The target is a Rieske domain-containing protein from Flavobacteriales: MKKIVSIFSLCLLFLSCSDNGFNNNNPYIPNYNFSITFDLNLPAYSNLKYVSNAIYYSGPEVGPKGIYVFNTGTGYTAFDGACPNQALSSCSTLTLKGINVVCPCDEEEYSLFTGQGKLQYPLKQYRVDVNQNILRVYN

The starting antibody Fv, with each chain numbered sequentially: VH: EVQLVESGAEVKKPGSSVKVSCKASGYTFTMYAMHWVRQAPGQGLEWMGGIRLTKGKASYAQKFQGRVTITADESTSTAYMELSSLRSEDTAVYYCARFYKGPPKTDSVWGQGTTVTVSS VL: QSALTQPASVSGSLGQSVTISCTGTSSDGEEYYVDSWYQQHPGKAPNLMIYDTNRLSGVSNRFSGSKSGNTASLTISGLQAEDEADYYCSSRIRGSRHVFGGGTKLTVL

Predicted complex (target, then binder):
Amino acid sequence: MKKIVSIFSLCLLFLSCSDNGFNNNNPYIPNYNFSITFDLNLPAYSNLKYVSNAIYYSGPEVGPKGIYVFNTGTGYTAFDGACPNQALSSCSTLTLKGINVVCPCDEEEYSLFTGQGKLQYPLKQYRVDVNQNILRVYN
Amino acid sequence: EVQLVESGAEVKKPGSSVKVSCKASGYTFTMYAMHWVRQAPGQGLEWMGGIRLTKGKASYAQKFQGRVTITADESTSTAYMELSSLRSEDTAVYYCARFYKGPPKTDSVWGQGTTVTVSS
Amino acid sequence: QSALTQPASVSGSLGQSVTISCTGTSSDGEEYYVDSWYQQHPGKAPNLMIYDTNRLSGVSNRFSGSKSGNTASLTISGLQAEDEADYYCSSRIRGSRHVFGGGTKLTVL
């Protein structure tokens, strides 16, 4: 019984890791539709070649608070630039602090590795596809 | 069903302190900051300060820095505001409030107000 | 001395429209953008009417909000006697801090 439960739990964890059906819904951040590519050979984006480095992008393709893209060492994460635990406001653009981002409104910190913080909602995560030196970030 | 219930009215002498309580119900207490706003008779709203349990720290309006202490007890879902060195100008209604954060939880919720009268 | 400046009073006749303005200032590296409007009747706690430019649930469509830069406006159309109240703008600012405007007394003639 316990061994069967352990094997079943491991299989569930493995299936969860391979499943791309993660839910990024956030009650405070609209679901913007976008797809954008970053050529890591361009100077504006070359920081993403290095582990624990991020870029901030705020062009017209993405929501009004921009996005962060981050090199985790084993891949990339991408997140909306809006604070995830309150309505959009003048103070609700996340700012970079090392490997974290900080919400100016409430000073909560969120990991760029995981999107996790201490409040109810994590950062709104976006998908990243990697093809050589081209990253595609989309929602 | 979200409610903030404050302690009863107080009459205080100048130089003393007052501590007003605010018991929260109907929501996860630690997920929202609790704020204190006062209103003297015939005057406007004046933000005094607030506390966030995730940080364990209060923020204060500069006017009240050094005289106000805001605390919270998570186990009882109760916030407290203590104002020291009272003077007649501190006569006011004191509100606790949970400010609006956005949909889907839409409500700005205020306590009923606690009247503090400072007189000799 | 609030960082949010609103007129002390406004008046309008029944059925007419009135607009209350609120302008934030810059101070100490902080920009004060209005994000909320509250209505307060005598003896009652304030009631949030508008966040950003959106009405809260249950608020009459006679109330509308607009913004341009650091200036927000609350417009009340079809004035009714019950609209006679005090109105406050407010701003959420960095570090979980808040500020209220000085308040505007609306008199319905």

All structures and binding changes here were computed by a predictive model, not measured.

The first mutant changed G to W at heavy-chain position 102, in CDR-H3, where the glycine had only grazed target Y28 and A87. Predicted affinity was lower than for the starting design, which remained the baseline. The model could not place this mutant reliably, so its contacts are unknown, but a rigid indole ring may be hard to fit here.

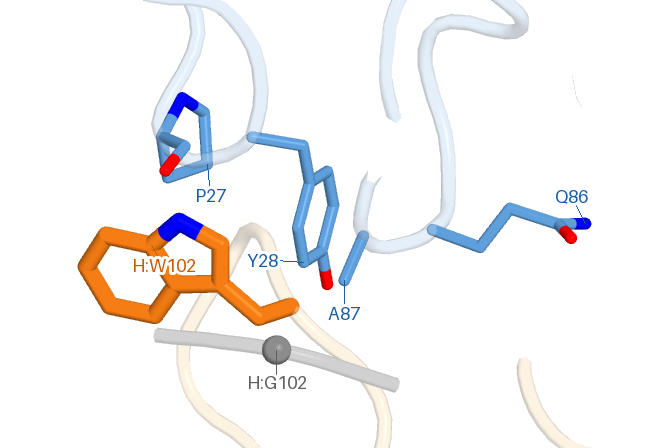
G to W at heavy-chain position 102, with the old residue in gray, the new one in orange, and target P27, Y28, Q86 and A87 in blue. Only one of the repeated predictions is pictured each time, with dashes for its possible hydrogen bonds; only those that persist from model to model count as bonds in the text.

The next mutant combined T to D at heavy-chain position 54, in CDR-H2, with three light-chain substitutions in CDR-L3: I to V at 93, R to V at 94 and G to Y at 95. The threonine had hydrogen-bonded to target E108 and rested against L119. In the light chain, I93 had brushed target C105, R94 had leaned on target P104, and G95 had made a backbone hydrogen bond with that proline.

The combination was predicted to be deleterious, and no dependable pose emerged. Aspartate might repel target E108, and tyrosine might distort the backbone pairing, but neither was tested alone.

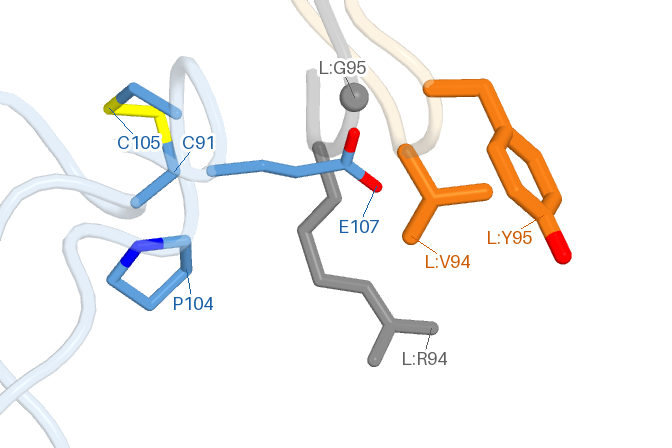
Light-chain G to Y at position 95 and R to V at 94, beside target C91, P104, C105 and E107.

Another mutant paired K to R at heavy-chain position 55 with light-chain Y to I at 51, R to Y at 94 and G to W at 95. The CDR-H2 lysine had lain against target E107 and E108, hydrogen-bonding to the E107 backbone. Light-chain Y51, in the framework, had no consistent partner, while R94 and G95 both met target P104.

Predicted affinity fell, and the binding mode was uncertain. Adjacent aromatic rings could have crowded the stretch where CDR-L3 meets the target backbone, although the other substitutions may share the blame.

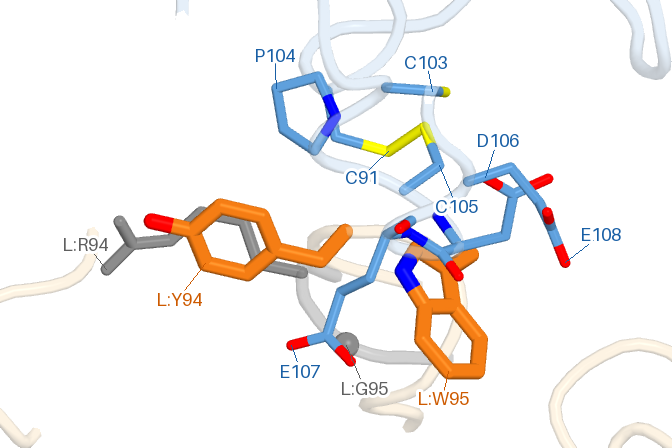
Light-chain R to Y at position 94 and G to W at 95, with target C91 and the stretch from C103 to E108.

Next came heavy-chain K to W at position 101, G to E at 102 and P to A at 104, plus light-chain S to I at 96. The CDR-H3 lysine had packed against target Y28 and Q86 and hydrogen-bonded to the backbones of N85 and A87. The glycine had skimmed target Y28 and A87, the proline had sat against target P27, and the CDR-L3 serine had paired backbones with target C105.

This set had lower predicted affinity and gave no trustworthy structure. Replacing the well-connected lysine is a plausible cause, though its effect cannot be separated from the rest.

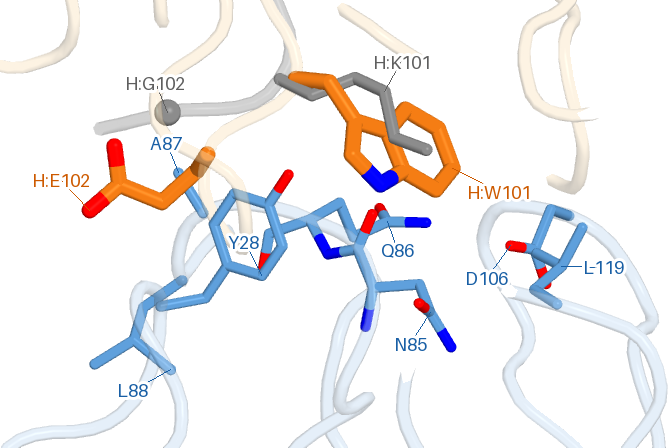
Heavy-chain K to W at position 101 and G to E at 102, near target Y28, N85, Q86 and A87.

A single substitution, T to M at heavy-chain position 54, replaced the threonine that bonded to target E108 and touched L119. It was predicted to be deleterious, leaving the starting design as the baseline. There was no reliable pose to inspect, but methionine is longer than threonine and lacks its hydroxyl, so it probably suits this spot less well.

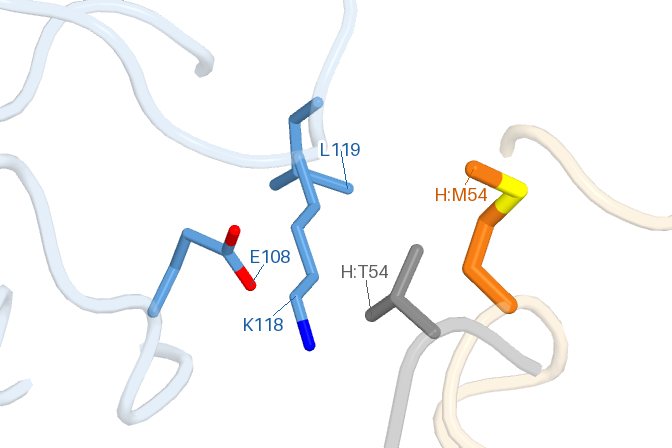
T to M at heavy-chain position 54, with target E108, K118 and L119.

The following mutant changed G to M at heavy-chain position 102, the glycine in faint contact with target Y28 and A87. Predicted affinity was higher, and this became the baseline.

The methionine packed against target Y28, and its backbone hydrogen-bonded to that residue. A flexible side chain may settle against the ring where tryptophan could not. Elsewhere, heavy-chain Y32 gained a hydrogen bond to target Q120, and heavy-chain K55 traded its bond to the target E107 backbone for a salt bridge with the side chain.

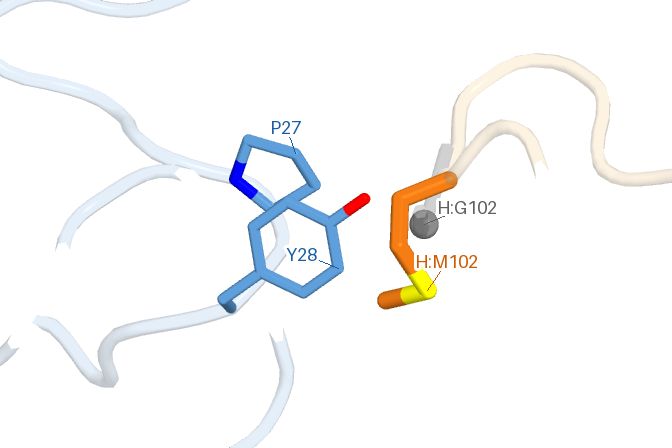
G to M at heavy-chain position 102, beside target P27 and Y28.

On that background came heavy-chain M to G at position 102, P to G at 103 and T to E at 106, with light-chain E to D at 31, in CDR-L1. The methionine had engaged target Y28, while the proline had touched target P27 and bonded through its backbone to Y121. The threonine had no stable contact, and the glutamate's backbone had bonded to target S90.

Predicted affinity was much higher, and all four substitutions were carried forward. Heavy-chain E106 now hydrogen-bonded to target Y28 and packed against it, while heavy-chain K101 regained contacts with target Y28, N85 and Q86. The new glycines and aspartate made only glancing contacts. A more flexible CDR-H3 may have let E106 and K101 settle into place, outweighing the loss of methionine, but the gain belongs to the whole set.

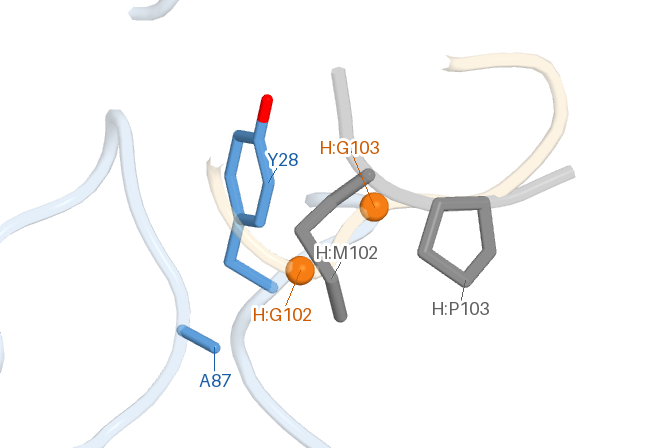
Heavy-chain M to G at position 102 and P to G at 103, with target Y28 and A87.

K to R at heavy-chain position 55 was then tried alone, replacing a lysine that lay against target E107 in a salt bridge. The substitution was predicted to be neutral and was not kept. Arginine scarcely reached E107, and some packing was lost elsewhere, so the contacts do not readily explain the unchanged result.

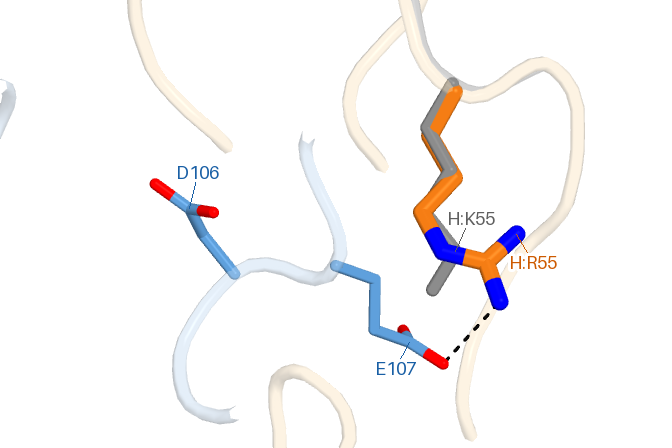
K to R at heavy-chain position 55, near target D106 and E107.

Four heavy-chain substitutions followed: M to V at position 31, in CDR-H1, T to S at 54, K to H at 101 and E to T at 106. The methionine had touched target L119, and the threonine target K118. The lysine had engaged target Y28 and N85 through A87, and the glutamate had bonded to Y28.

Together they lowered predicted affinity. Valine packed against target K118, which serine only brushed. Histidine made just a backbone hydrogen bond to target Y28, and the new threonine grazed target Q120. Thinning the CDR-H3 network seems a likely cause, particularly as heavy-chain P104 also left target P27.

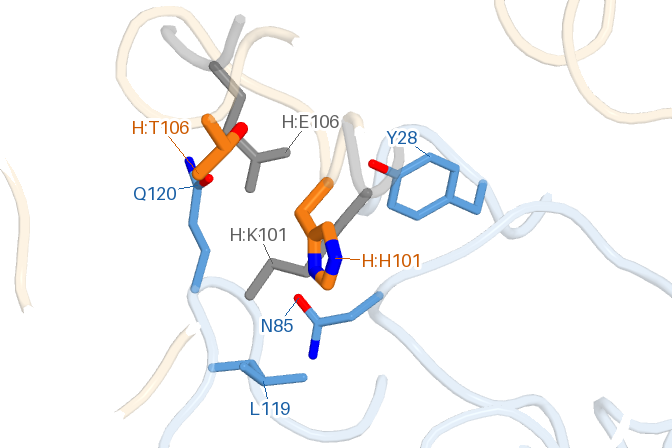
Heavy-chain K to H at position 101 and E to T at 106, with target Y28, N85, L119 and Q120.

The next mutant changed G to I at heavy-chain position 103, where glycine had made little contact with target Y28. Predicted affinity dropped below the baseline. Isoleucine did pack against target P27 and Y28, but heavy-chain P104 and E106 lost their own packing on those residues. The branched side chain may have displaced its neighbors, a cost that new salt bridges from CDR-H2 to target E107 apparently did not repay.

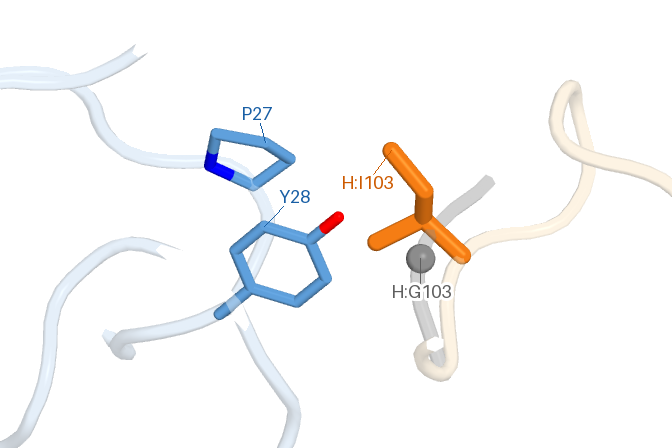
G to I at heavy-chain position 103, beside target P27 and Y28.

Another combination brought together heavy-chain T to W at position 54, K to Y at 55 and K to M at 101, and light-chain G to W at 95. In that order, the old residues had supplied packing against target K118, a salt bridge to E107, the network around Y28 and N85 through A87, and a backbone bond to target P104.

It was predicted to be strongly deleterious, and the model found no convincing pose. Removing positive charges while adding bulky rings probably disrupted several parts of the interface at once.

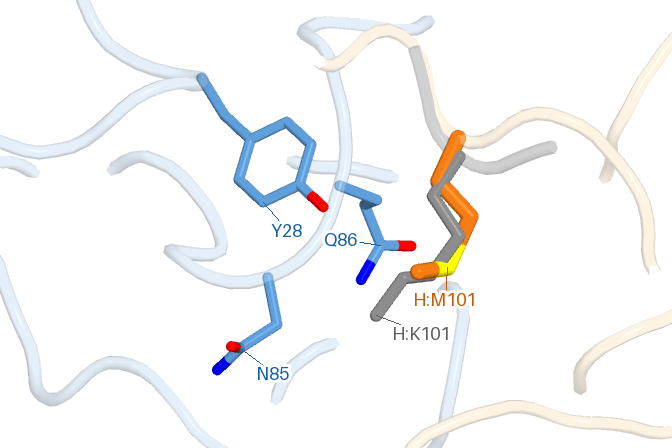
K to M at heavy-chain position 101, with target Y28, N85 and Q86.

S to T at light-chain position 96 replaced a serine that hydrogen-bonded to target E107 and to the backbones of C105 and D106. Predicted affinity was essentially unchanged, and the baseline stayed. Threonine retained only the backbone pairing with C105. A new backbone bond from light-chain G95 to target C105 and a salt bridge from heavy-chain K57 to target E107 may have compensated.

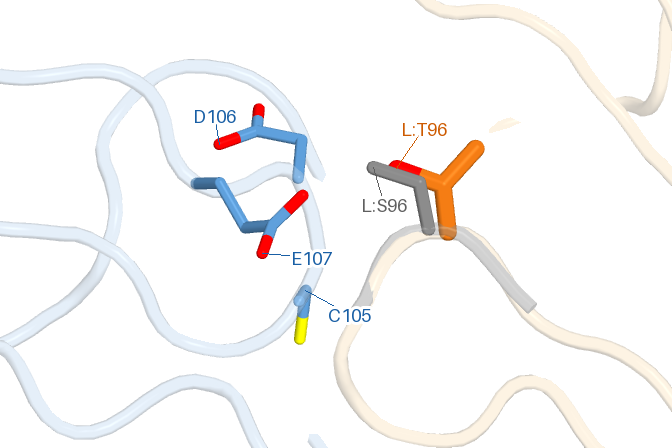
S to T at light-chain position 96, near target C105, D106 and E107.

Heavy-chain G to V at position 103 was then combined with light-chain Y to V at 51, R to I at 94 and S to F at 96. The glycine had skimmed target Y28, the tyrosine now rested on target A87, the arginine lay against target P104, and the serine bonded along target C105 to E107.

Predicted affinity was far lower, with no reliable structure. Valine may have crowded CDR-H3 much as isoleucine seemed to, and phenylalanine may be too large for the serine's place, but neither effect was isolated.

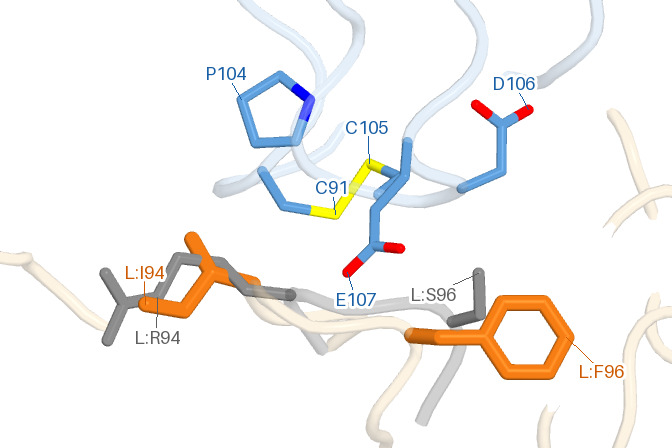
Light-chain S to F at position 96 and R to I at 94, with target C91 and P104 through E107.

R to I at heavy-chain position 52, in CDR-H2, removed an arginine that formed a salt bridge with target E108, bonded to the D106 backbone and touched L119. The substitution was predicted to be beneficial and was kept.

Isoleucine packed against target E107. Heavy-chain K57 gained packing and a salt bridge with that same glutamate, and heavy-chain K55 gained a salt bridge with target E109. A shorter, uncharged side chain may have given the lysines better access to the acidic strand, outweighing the contacts lost.

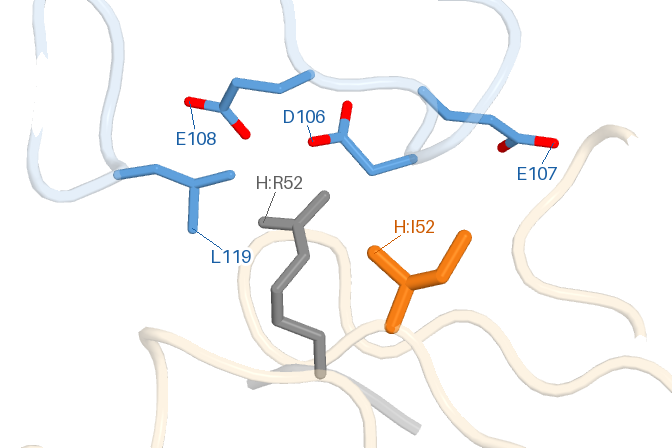
R to I at heavy-chain position 52, with target D106, E107, E108 and L119.

That mutant was the best overall, with far higher predicted affinity than the start. It carried heavy-chain R to I at 52, P to G at 103 and T to E at 106, plus light-chain E to D at 31.

Its sequence: VH: EVQLVESGAEVKKPGSSVKVSCKASGYTFTMYAMHWVRQAPGQGLEWMGGIILTKGKASYAQKFQGRVTITADESTSTAYMELSSLRSEDTAVYYCARFYKGGPKEDSVWGQGTTVTVSS VL: QSALTQPASVSGSLGQSVTISCTGTSSDGEDYYVDSWYQQHPGKAPNLMIYDTNRLSGVSNRFSGSKSGNTASLTISGLQAEDEADYYCSSRIRGSRHVFGGGTKLTVL

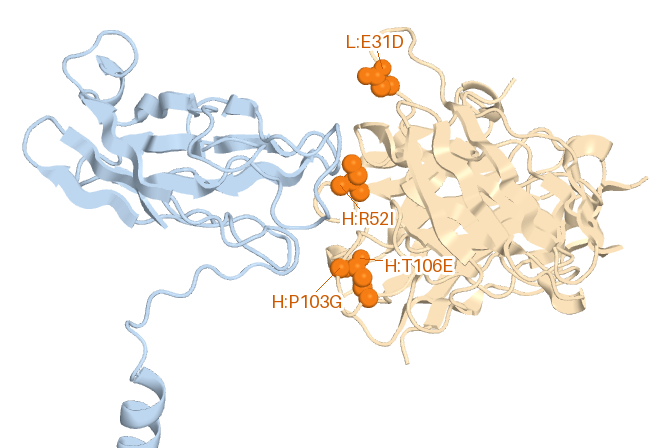
The final complex, with the target in pale blue, the binder in pale orange and side chains that differ from the start as orange spheres.

Against the target's acidic E107 to E109 strand, the predictions favor lysines at heavy-chain 55 and 57 beside a hydrophobic isoleucine at 52. They favor threonine at heavy-chain 54, bonding to target E108 and joining heavy-chain M31 against target L119. Around target P27, Y28, Q86 and A87, they favor a long lysine at heavy-chain 101, proline at 104 and a hydrogen-bonding glutamate at 106, with glycine leaving room at 103. Along target P104 and C105, they favor light-chain R94 for packing and small residues at 95 and 96 for backbone pairing.

The predictions argue against methionine at heavy-chain 54, tryptophan at 102 and isoleucine at 103. Replacing heavy-chain K101 or putting bulky residues at light-chain 95 and 96 also looks unfavorable, though those substitutions appeared only in combinations.